The target was a SAM-dependent methyltransferase from a Gammaproteobacteria bacterium: MIADFNDAFHRHKQDCQILYEEKRWANADHLAGLAAECGLKAVMMALGMPVDKKSGSPRSKKYRVHLPAIWNAFQQFVANTHGAILALHLSTPSPFAHPHVWHVAQRYEPQSNFTKAVVDDHLEGLKEVENVYNRAKLAGFI

The starting binder was an antibody Fv: VH: EVQLVESGGGLVQPGGSLRLSCAASGFTLSDNSAHWVRQSPGKGLEWVARIIMNAGYSRYADSVKGRFTISADTSKNTAYLQMNSLRAEDTAIYYCSRNKVMYNNGLAYWGQGTLVTVSS VL: DIQMTQSPILLSASVGDRVTITCRASQDEDNDLAWYQQRTNGSPRLLIYSATNLYSGVPSRFSGSRSGTDFTLTISSLQPEDEADYYCQQDPPSHYTFGAGTKVEIK

Here is the predicted structure of the unmutated complex.
């Protein structure tokens, strides 16, 4: 099993949109966070983040983290690369940390905890990651 | 800069078929939804169909369901609208449009439109 | 099935006037709304998305607001180049339905 963060980024975004259009808030929100995390990791890899060749996971424990932590880790990582300007396109605090915290464990929470308003706030974060990803692609990093 | 160019419009008899194309340039839009929106002469805008590009997941307006098929070729960054069993009321300028990013950001990109005339 | 009732159908105003256009959804179904401008012989142009957000490059005299099922587009000081047709559209999740349009004319 080898992680492919670029493939996962695109797949989770597309499925998030499908679920959003069907008003399936809980799983739309879950995929929004997974997509954003994968997008950030894909850009970090393009900027030289080492990964384990067998698993595809980040070699450093510092970067084997989920949202919202990966948001700050991305900003710290790119600051020391030729992609440092990309960090300027991510909000502080992360939309996945405020006003609503996104956490991978939410996949176990009841459906009633998730509303359109929660998803929309997290989607602002995913839009920021898409902008960063697209800027990285235009710059030739990806 | 993103550009959308529609093609394939023309004159067709009722019951006929046409295939519209919408080619996008300016790249990095492969995940964006593609929409077809039409405008009859002297009338307003009517949404026709949408496809989520790589997923192939489509929706249609009730007025065209079963007669029109939206499709995409992501390797060419192109969306298509196959229009079958055309009726006089399908006469319109057909616009292609796309979101700038995924989700609820409105239709940021529009082509110039292609005219479809359904008349005997 | 959601209907979008857009009003007025025709609005005639002078340069400098504050102009408001309203769209009302027949039901409150967690839908958002976008606003578009279409000048004569032109393609539609996105003005406002998600009911209140100004699209990049759109003049700041344009704004959007929402109160329940009522959505409003405001032009704070009408300019000659604002003469156009204006449309609201439901924006995901369900139907992408456009309002019937408002023609804005300069007196």

The site lay mainly on two helical stretches of the target, Lys13 to Trp25 and Lys116 to Glu130, where nonpolar and charged side chains were interspersed. Numbering is sequential along each chain. Binder residues are labelled heavy-chain or light-chain, and all others belong to the target. All structures and binding effects described here were computed, not measured. Each mutant was built on and compared with the working design, the best up to that point.

Heavy-chain Tyr103Trp+Asn104Asp changed two neighbours in CDR-H3. The tyrosine had hydrogen-bonded to the Lys13 backbone and rested against Cys16, Gln17, Leu123 and Leu126, while the asparagine had grazed Tyr20 and Lys127. The mutant complex was predicted to be looser than the starting one. No reliable pose emerged, so the effects of the larger ring and the added charge could not be traced.

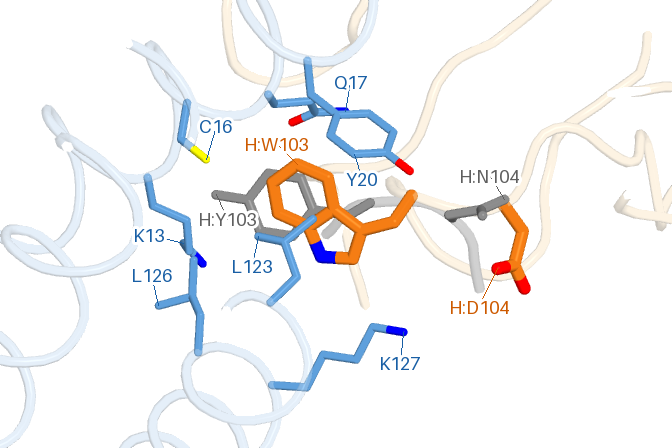
Heavy-chain Tyr103Trp+Asn104Asp is shown near target Lys13, Tyr20 and Leu123, with old side chains gray, new ones orange and target residues blue. Dashes in these pictures mark polar contacts in a single prediction; only those that persist from model to model count as bonds in the text.

Heavy-chain Phe27Ala was paired with light-chain Pro93Leu. The CDR-H1 phenylalanine had made no lasting contact, whereas the CDR-L3 proline had sat against Tyr20, Glu21, Lys23, Trp25 and Lys116. Modelled binding dropped. The mutant could not be placed with confidence, and either change may have disturbed the shape of its loop.

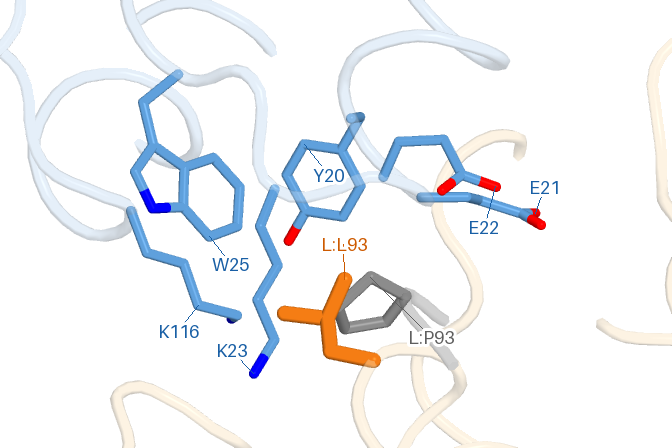
Light-chain Pro93Leu is shown with target Tyr20, Glu21, Lys23, Trp25 and Lys116.

Heavy-chain Tyr103Phe came with light-chain Ser94Gly. The tyrosine had spanned both helices and bonded to the Lys13 backbone, and the CDR-L3 serine had brushed Glu21. The predicted verdict was an improved binder, which became the working design. In a shifted pose, the phenylalanine lacked that bond but kept the tyrosine's packing partners and added Tyr20. The glycine formed a backbone-to-backbone hydrogen bond with Glu21. A less polar ring may have suited the leucine patch, or glycine may have let its loop approach more closely.

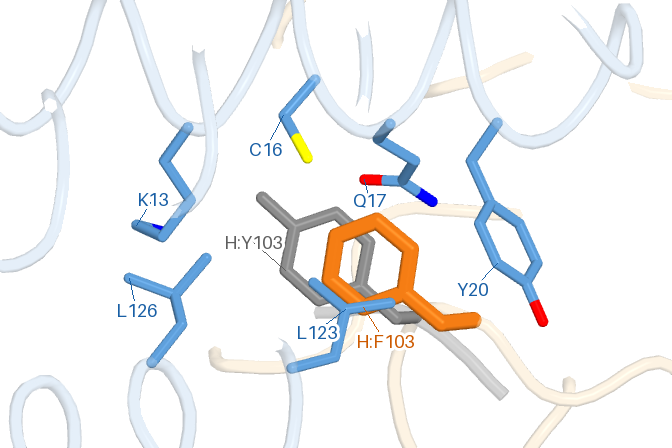
Heavy-chain Tyr103Phe is shown with target Cys16, Gln17, Tyr20, Leu123 and Leu126.

Heavy-chain Ala55Val+Met102Phe replaced a CDR-H2 alanine that had only just reached Gln14 and Ile18, and a CDR-H3 methionine that had lain against Lys13 and Gln17. The computed effect on binding was favorable, and both changes were kept. The valine now packed against Gln14 and Ile18, and the phenylalanine against Gln17, Tyr20 and Leu123. Both plausibly buried more nonpolar surface, although their contributions were not separated.

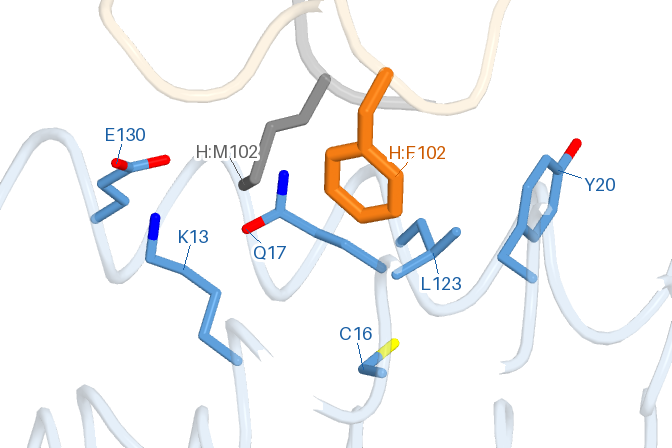
Heavy-chain Met102Phe is shown with target Lys13, Gln17, Tyr20 and Leu123.

In heavy-chain Tyr57Asn+Phe102Leu, the CDR-H2 tyrosine had covered Ile18 and Glu22 and hydrogen-bonded to the latter, and the phenylalanine had touched Gln17, Tyr20 and Leu123. Predicted binding was worse than that of the working design. The pose moved, the asparagine retained only Ile18, and the leucine lay against Lys13, Gln14 and Gln17. The smaller side chains apparently could not replace the contacts with Glu22, Tyr20 and Leu123.

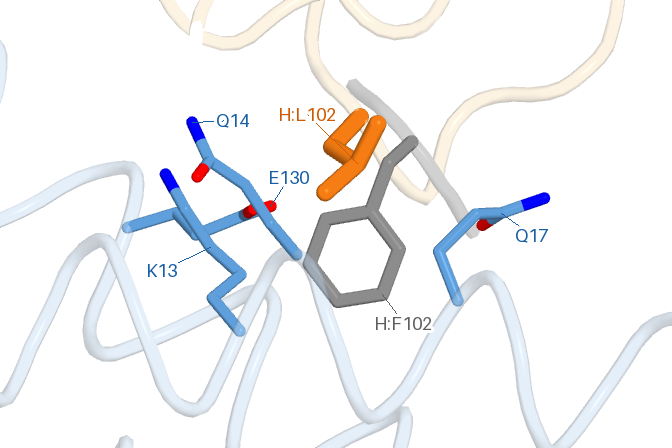
Heavy-chain Phe102Leu is shown near target Lys13, Gln14 and Gln17, with the old binder laid onto the new pose.

Heavy-chain Ile52Gln was combined with light-chain Gly94Tyr. The CDR-H2 isoleucine had packed against Gln17, Ile18 and Glu21, and the glycine had lightly touched Glu21 and Glu22. The complex was predicted to be far looser. No dependable pose was obtained, but a polar group beside Ile18 or a bulky ring in place of glycine could each have been costly.

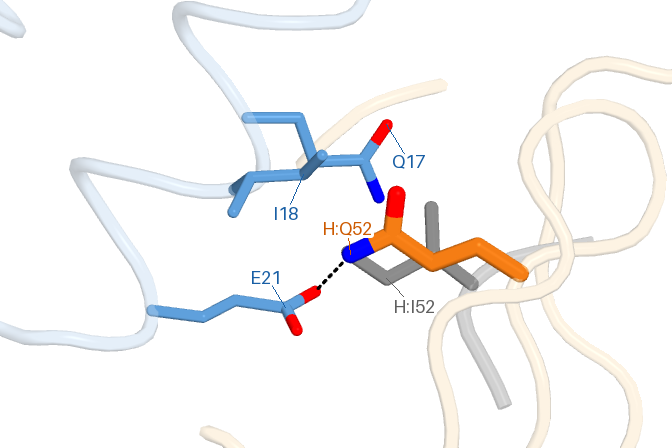
Heavy-chain Ile52Gln is shown with target Gln17, Ile18 and Glu21.

Heavy-chain Asn54His accompanied light-chain Pro93Thr. The CDR-H2 asparagine had hydrogen-bonded to Gln17, and the proline had rested on Lys23. Binding fell in the model. The histidine merely grazed Gln14 and the threonine Lys23, so the lost bond, the weaker packing or both may have been responsible.

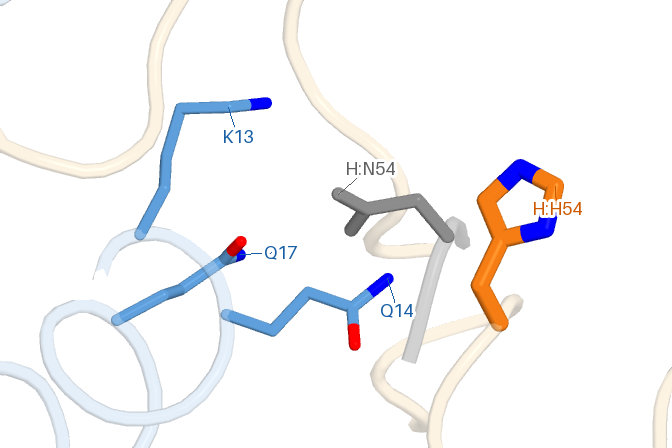
Heavy-chain Asn54His is shown with target Lys13, Gln14 and Gln17.

Light-chain Tyr96Leu altered a CDR-L3 residue that had bonded to Glu21 in the starting design but by now had no stable target contact. The mutant was predicted to be an improved binder and was carried forward. The leucine made no stable contact either. However, light-chain Gly94 regained its backbone bond with Glu21, while heavy-chain Asn54 lost its bond to Gln17. The benefit was probably indirect, perhaps arising from how CDR-L3 settled.

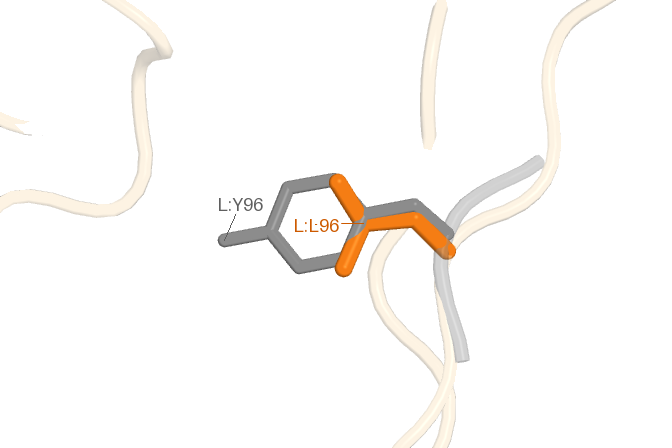
Light-chain Tyr96Leu is shown with no target residue close enough to be drawn.

Heavy-chain Arg50Val+Phe102Tyr changed a CDR-H2 arginine that had packed against Glu21 and formed a salt bridge with it, and the ring that had contacted Cys16, Gln17, Tyr20 and Leu123. The computed effect was strongly unfavorable. The pose was too uncertain to interpret, although valine could not have supplied a salt bridge and the added hydroxyl may have carried its own cost.

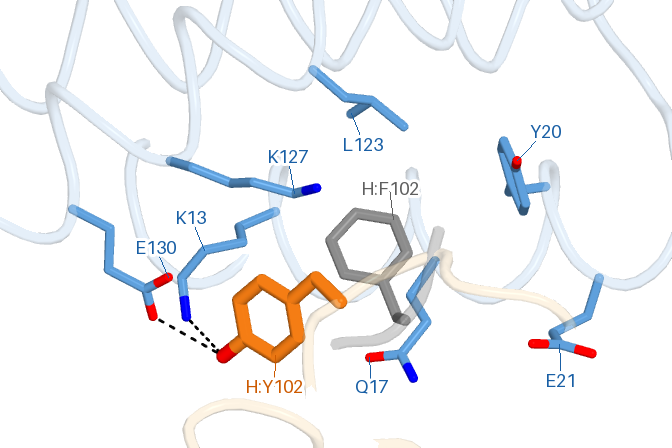
Heavy-chain Phe102Tyr is shown with target Gln17, Tyr20, Glu21 and Leu123.

Heavy-chain Asp31Thr+Arg50His+Asn105Tyr involved all three heavy-chain CDRs. The aspartate had formed a salt bridge with Lys13 and a backbone hydrogen bond to Gln17, while lying near the like-charged Glu130. The arginine had paired with Glu21, and the asparagine had lacked a steady partner. Predicted binding was far worse than that of the working design. The threonine held no contact, the histidine hydrogen-bonded to Glu21, and the tyrosine skimmed Lys127. Losing two salt bridges probably outweighed any relief of repulsion from Glu130.

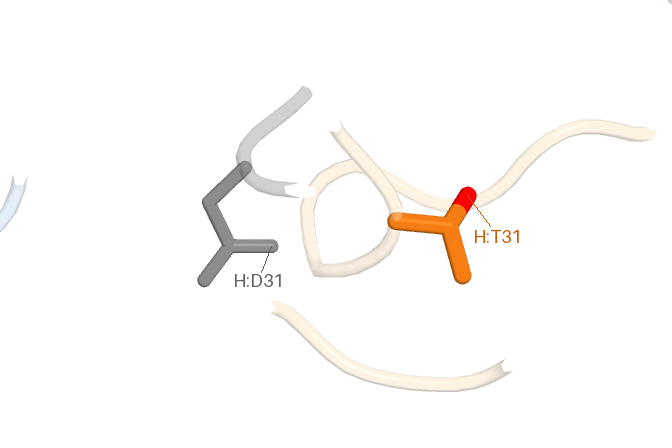
Heavy-chain Asp31Thr is shown with the old binder laid onto the new pose and no target residue near enough to draw.

Heavy-chain Asn99Thr+Asn105Gln replaced two CDR-H3 asparagines, neither in steady contact with the target. The complex was predicted to be tighter, and the mutant became the working design. Neither new residue engaged the target. Elsewhere, heavy-chain Val101 gained packing against Gln17 and Glu21, and heavy-chain Asn54 recovered its bond to Gln17, but other contacts were lost. A rearranged loop was one possibility, though the contacts gave no clear explanation.

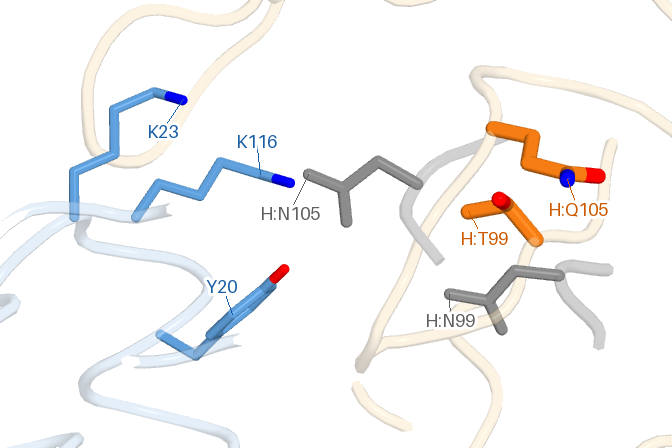
Heavy-chain Asn99Thr+Asn105Gln is shown with target Tyr20, Lys23 and Lys116.

Heavy-chain Asn104Pro was joined by light-chain Pro92Gly+His95Tyr in CDR-L3. The asparagine had brushed Tyr20, the original proline had brushed Lys23, and the histidine had made no lasting contact. Modelled binding rose, and all three changes were retained. The new proline packed against Tyr20, the glycine grazed Glu21 and Lys23, and the tyrosine found no steady partner. Light-chain Asp30 gained a salt bridge with Lys23, and light-chain Gly94 again bonded to the Glu21 backbone. Proline rings pack well on aromatic ones, but the light-chain adjustments may have mattered as much.

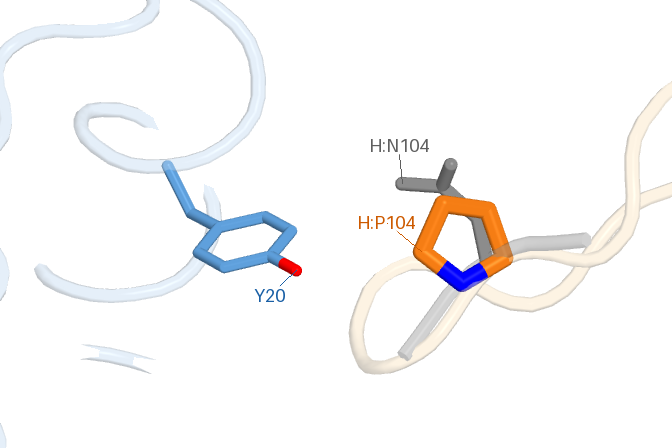
Heavy-chain Asn104Pro is shown with target Tyr20.

In heavy-chain Tyr57Phe+Val101Met, the tyrosine had lain on Ile18 and Glu22 with a hydrogen bond to the glutamate, and the CDR-H3 valine had touched Gln17 and Glu21. The predicted verdict was a severely impaired binder. The phenylalanine preserved the packing but not the bond. The methionine contacted Lys13 and Gln17, and heavy-chain Phe102 lost Tyr20. The missing hydroxyl, displacement of CDR-H3 by the longer side chain, or both could have accounted for the decline.

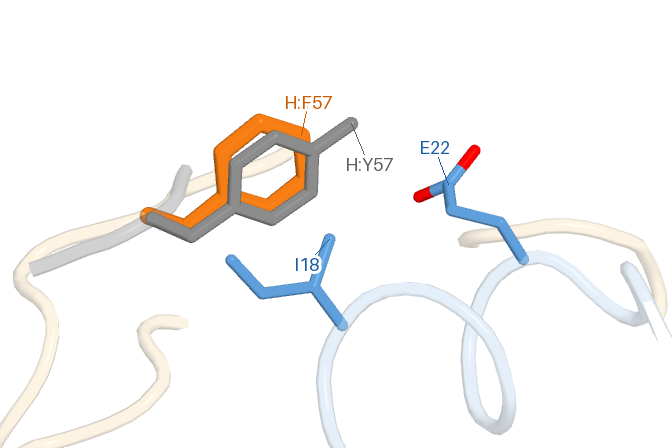
Heavy-chain Tyr57Phe is shown with target Ile18 and Glu22.

Heavy-chain Tyr57Arg+Phe102Tyr changed the same tyrosine over Ile18 and Glu22, together with the ring set against Cys16, Gln17, Tyr20 and Leu123. The computed effect was highly unfavorable. Despite its positive charge, the arginine did not pair with Glu22 and touched only Ile18. The new tyrosine kept the ring's contacts and bonded to the Gln17 backbone, but heavy-chain Asp31 lost its salt bridge and heavy-chain Pro104 left Tyr20. The extra hydrogen bond apparently did not offset these losses.

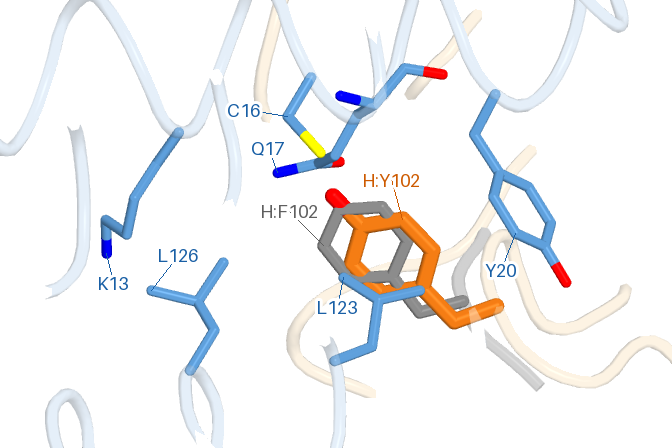
Heavy-chain Phe102Tyr is shown with target Cys16, Gln17, Tyr20 and Leu123.

Light-chain Asp32Thr replaced a CDR-L1 aspartate that had formed a salt bridge with Lys23. Predicted binding was on par with that of the working design, and the change was not adopted. The threonine only grazed Lys23 and Lys116. Light-chain Asp30 gained contact with Trp25, and the backbone of light-chain Asp91 bonded to Lys23, which may have compensated.

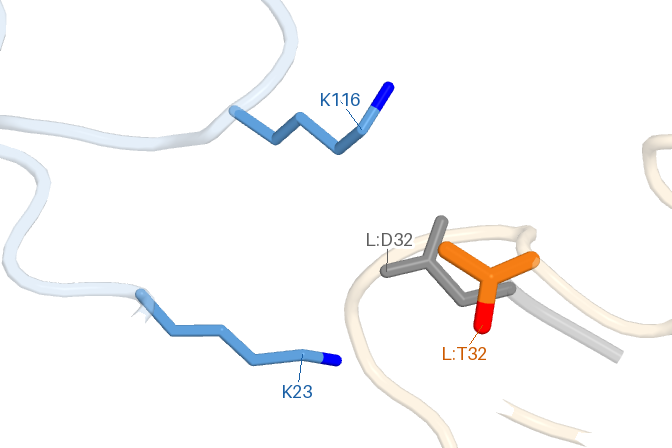
Light-chain Asp32Thr is shown with target Lys23 and Lys116.

Heavy-chain Ile52Met+Tyr57Gly changed two CDR-H2 residues that had shared Ile18, the isoleucine also touching Gln17 and Glu21 and the tyrosine bonding to Glu22. The complex was predicted to be looser. The methionine kept the isoleucine's partners, whereas the glycine had none. Removal of the tyrosine seemed the likelier cause, and a new salt bridge between heavy-chain Arg50 and Glu22 apparently did not make up for it.

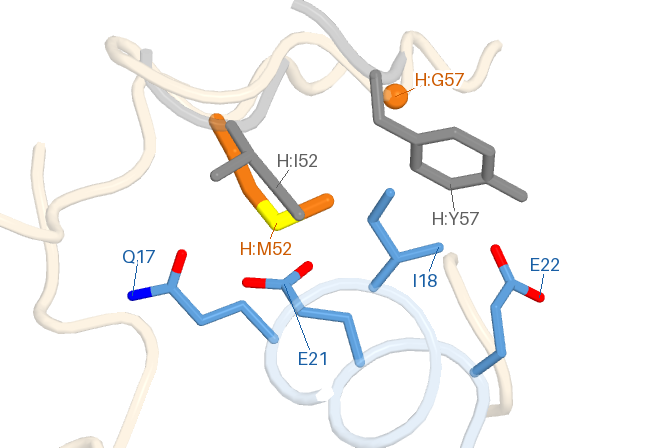
Heavy-chain Ile52Met+Tyr57Gly is shown with target Gln17, Ile18, Glu21 and Glu22.

The best design overall carried heavy-chain Ala55Val+Asn99Thr+Met102Phe+Tyr103Phe+Asn104Pro+Asn105Gln and light-chain Pro92Gly+Ser94Gly+His95Tyr+Tyr96Leu. It had a confidently modelled interface and was predicted to bind far better than the starting Fv. Its sequence was: VH: EVQLVESGGGLVQPGGSLRLSCAASGFTLSDNSAHWVRQSPGKGLEWVARIIMNVGYSRYADSVKGRFTISADTSKNTAYLQMNSLRAEDTAIYYCSRTKVFFPQGLAYWGQGTLVTVSS VL: DIQMTQSPILLSASVGDRVTITCRASQDEDNDLAWYQQRTNGSPRLLIYSATNLYSGVPSRFSGSRSGTDFTLTISSLQPEDEADYYCQQDGPGYLTFGAGTKVEIK

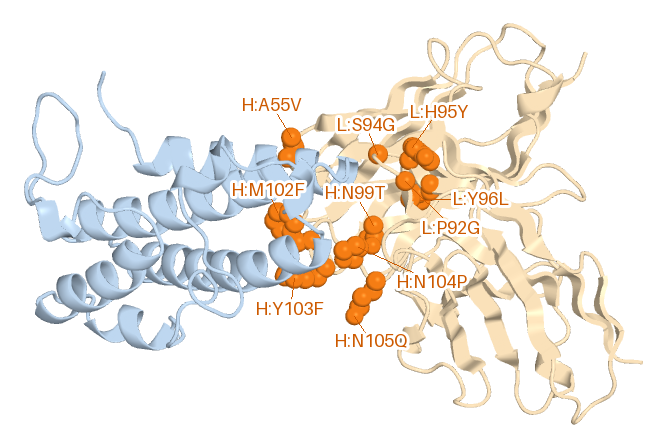
The final complex is shown with the target pale blue, the binder pale orange and the side chains that differ from the start as orange spheres.

The predictions favored a binder that covered the target's nonpolar surface and paired with the charges around it, although most changes were tested in combination and single-position preferences remained inferences. In CDR-H3 they favored nonpolar rings: heavy-chain Phe102 against Cys16, Gln17, Tyr20 and Leu123, heavy-chain Pro104 on Tyr20, and heavy-chain Phe103, which ended up against Asp120, Leu123 and Glu124. Around Ile18 they favored aliphatic heavy-chain Ile52 and Val55, along with heavy-chain Tyr57, which offered both a ring and a hydroxyl for Glu22.

The favored charge pattern placed heavy-chain Arg50 and Arg59 opposite target Glu21 and Glu22, heavy-chain Asp31 opposite Lys13, and light-chain Asp30 and Asp32 by Lys23, although the last of these aspartates could give way to threonine. Light-chain Pro93 and Gly94 supplied close packing and a backbone bond along target Glu21 to Lys23. The predictions disfavored every mutant that replaced heavy-chain Arg50, Ile52, Tyr57 or Phe102, or light-chain Pro93. These included even the conservative exchanges between tyrosine and phenylalanine at heavy-chain positions 57 and 102.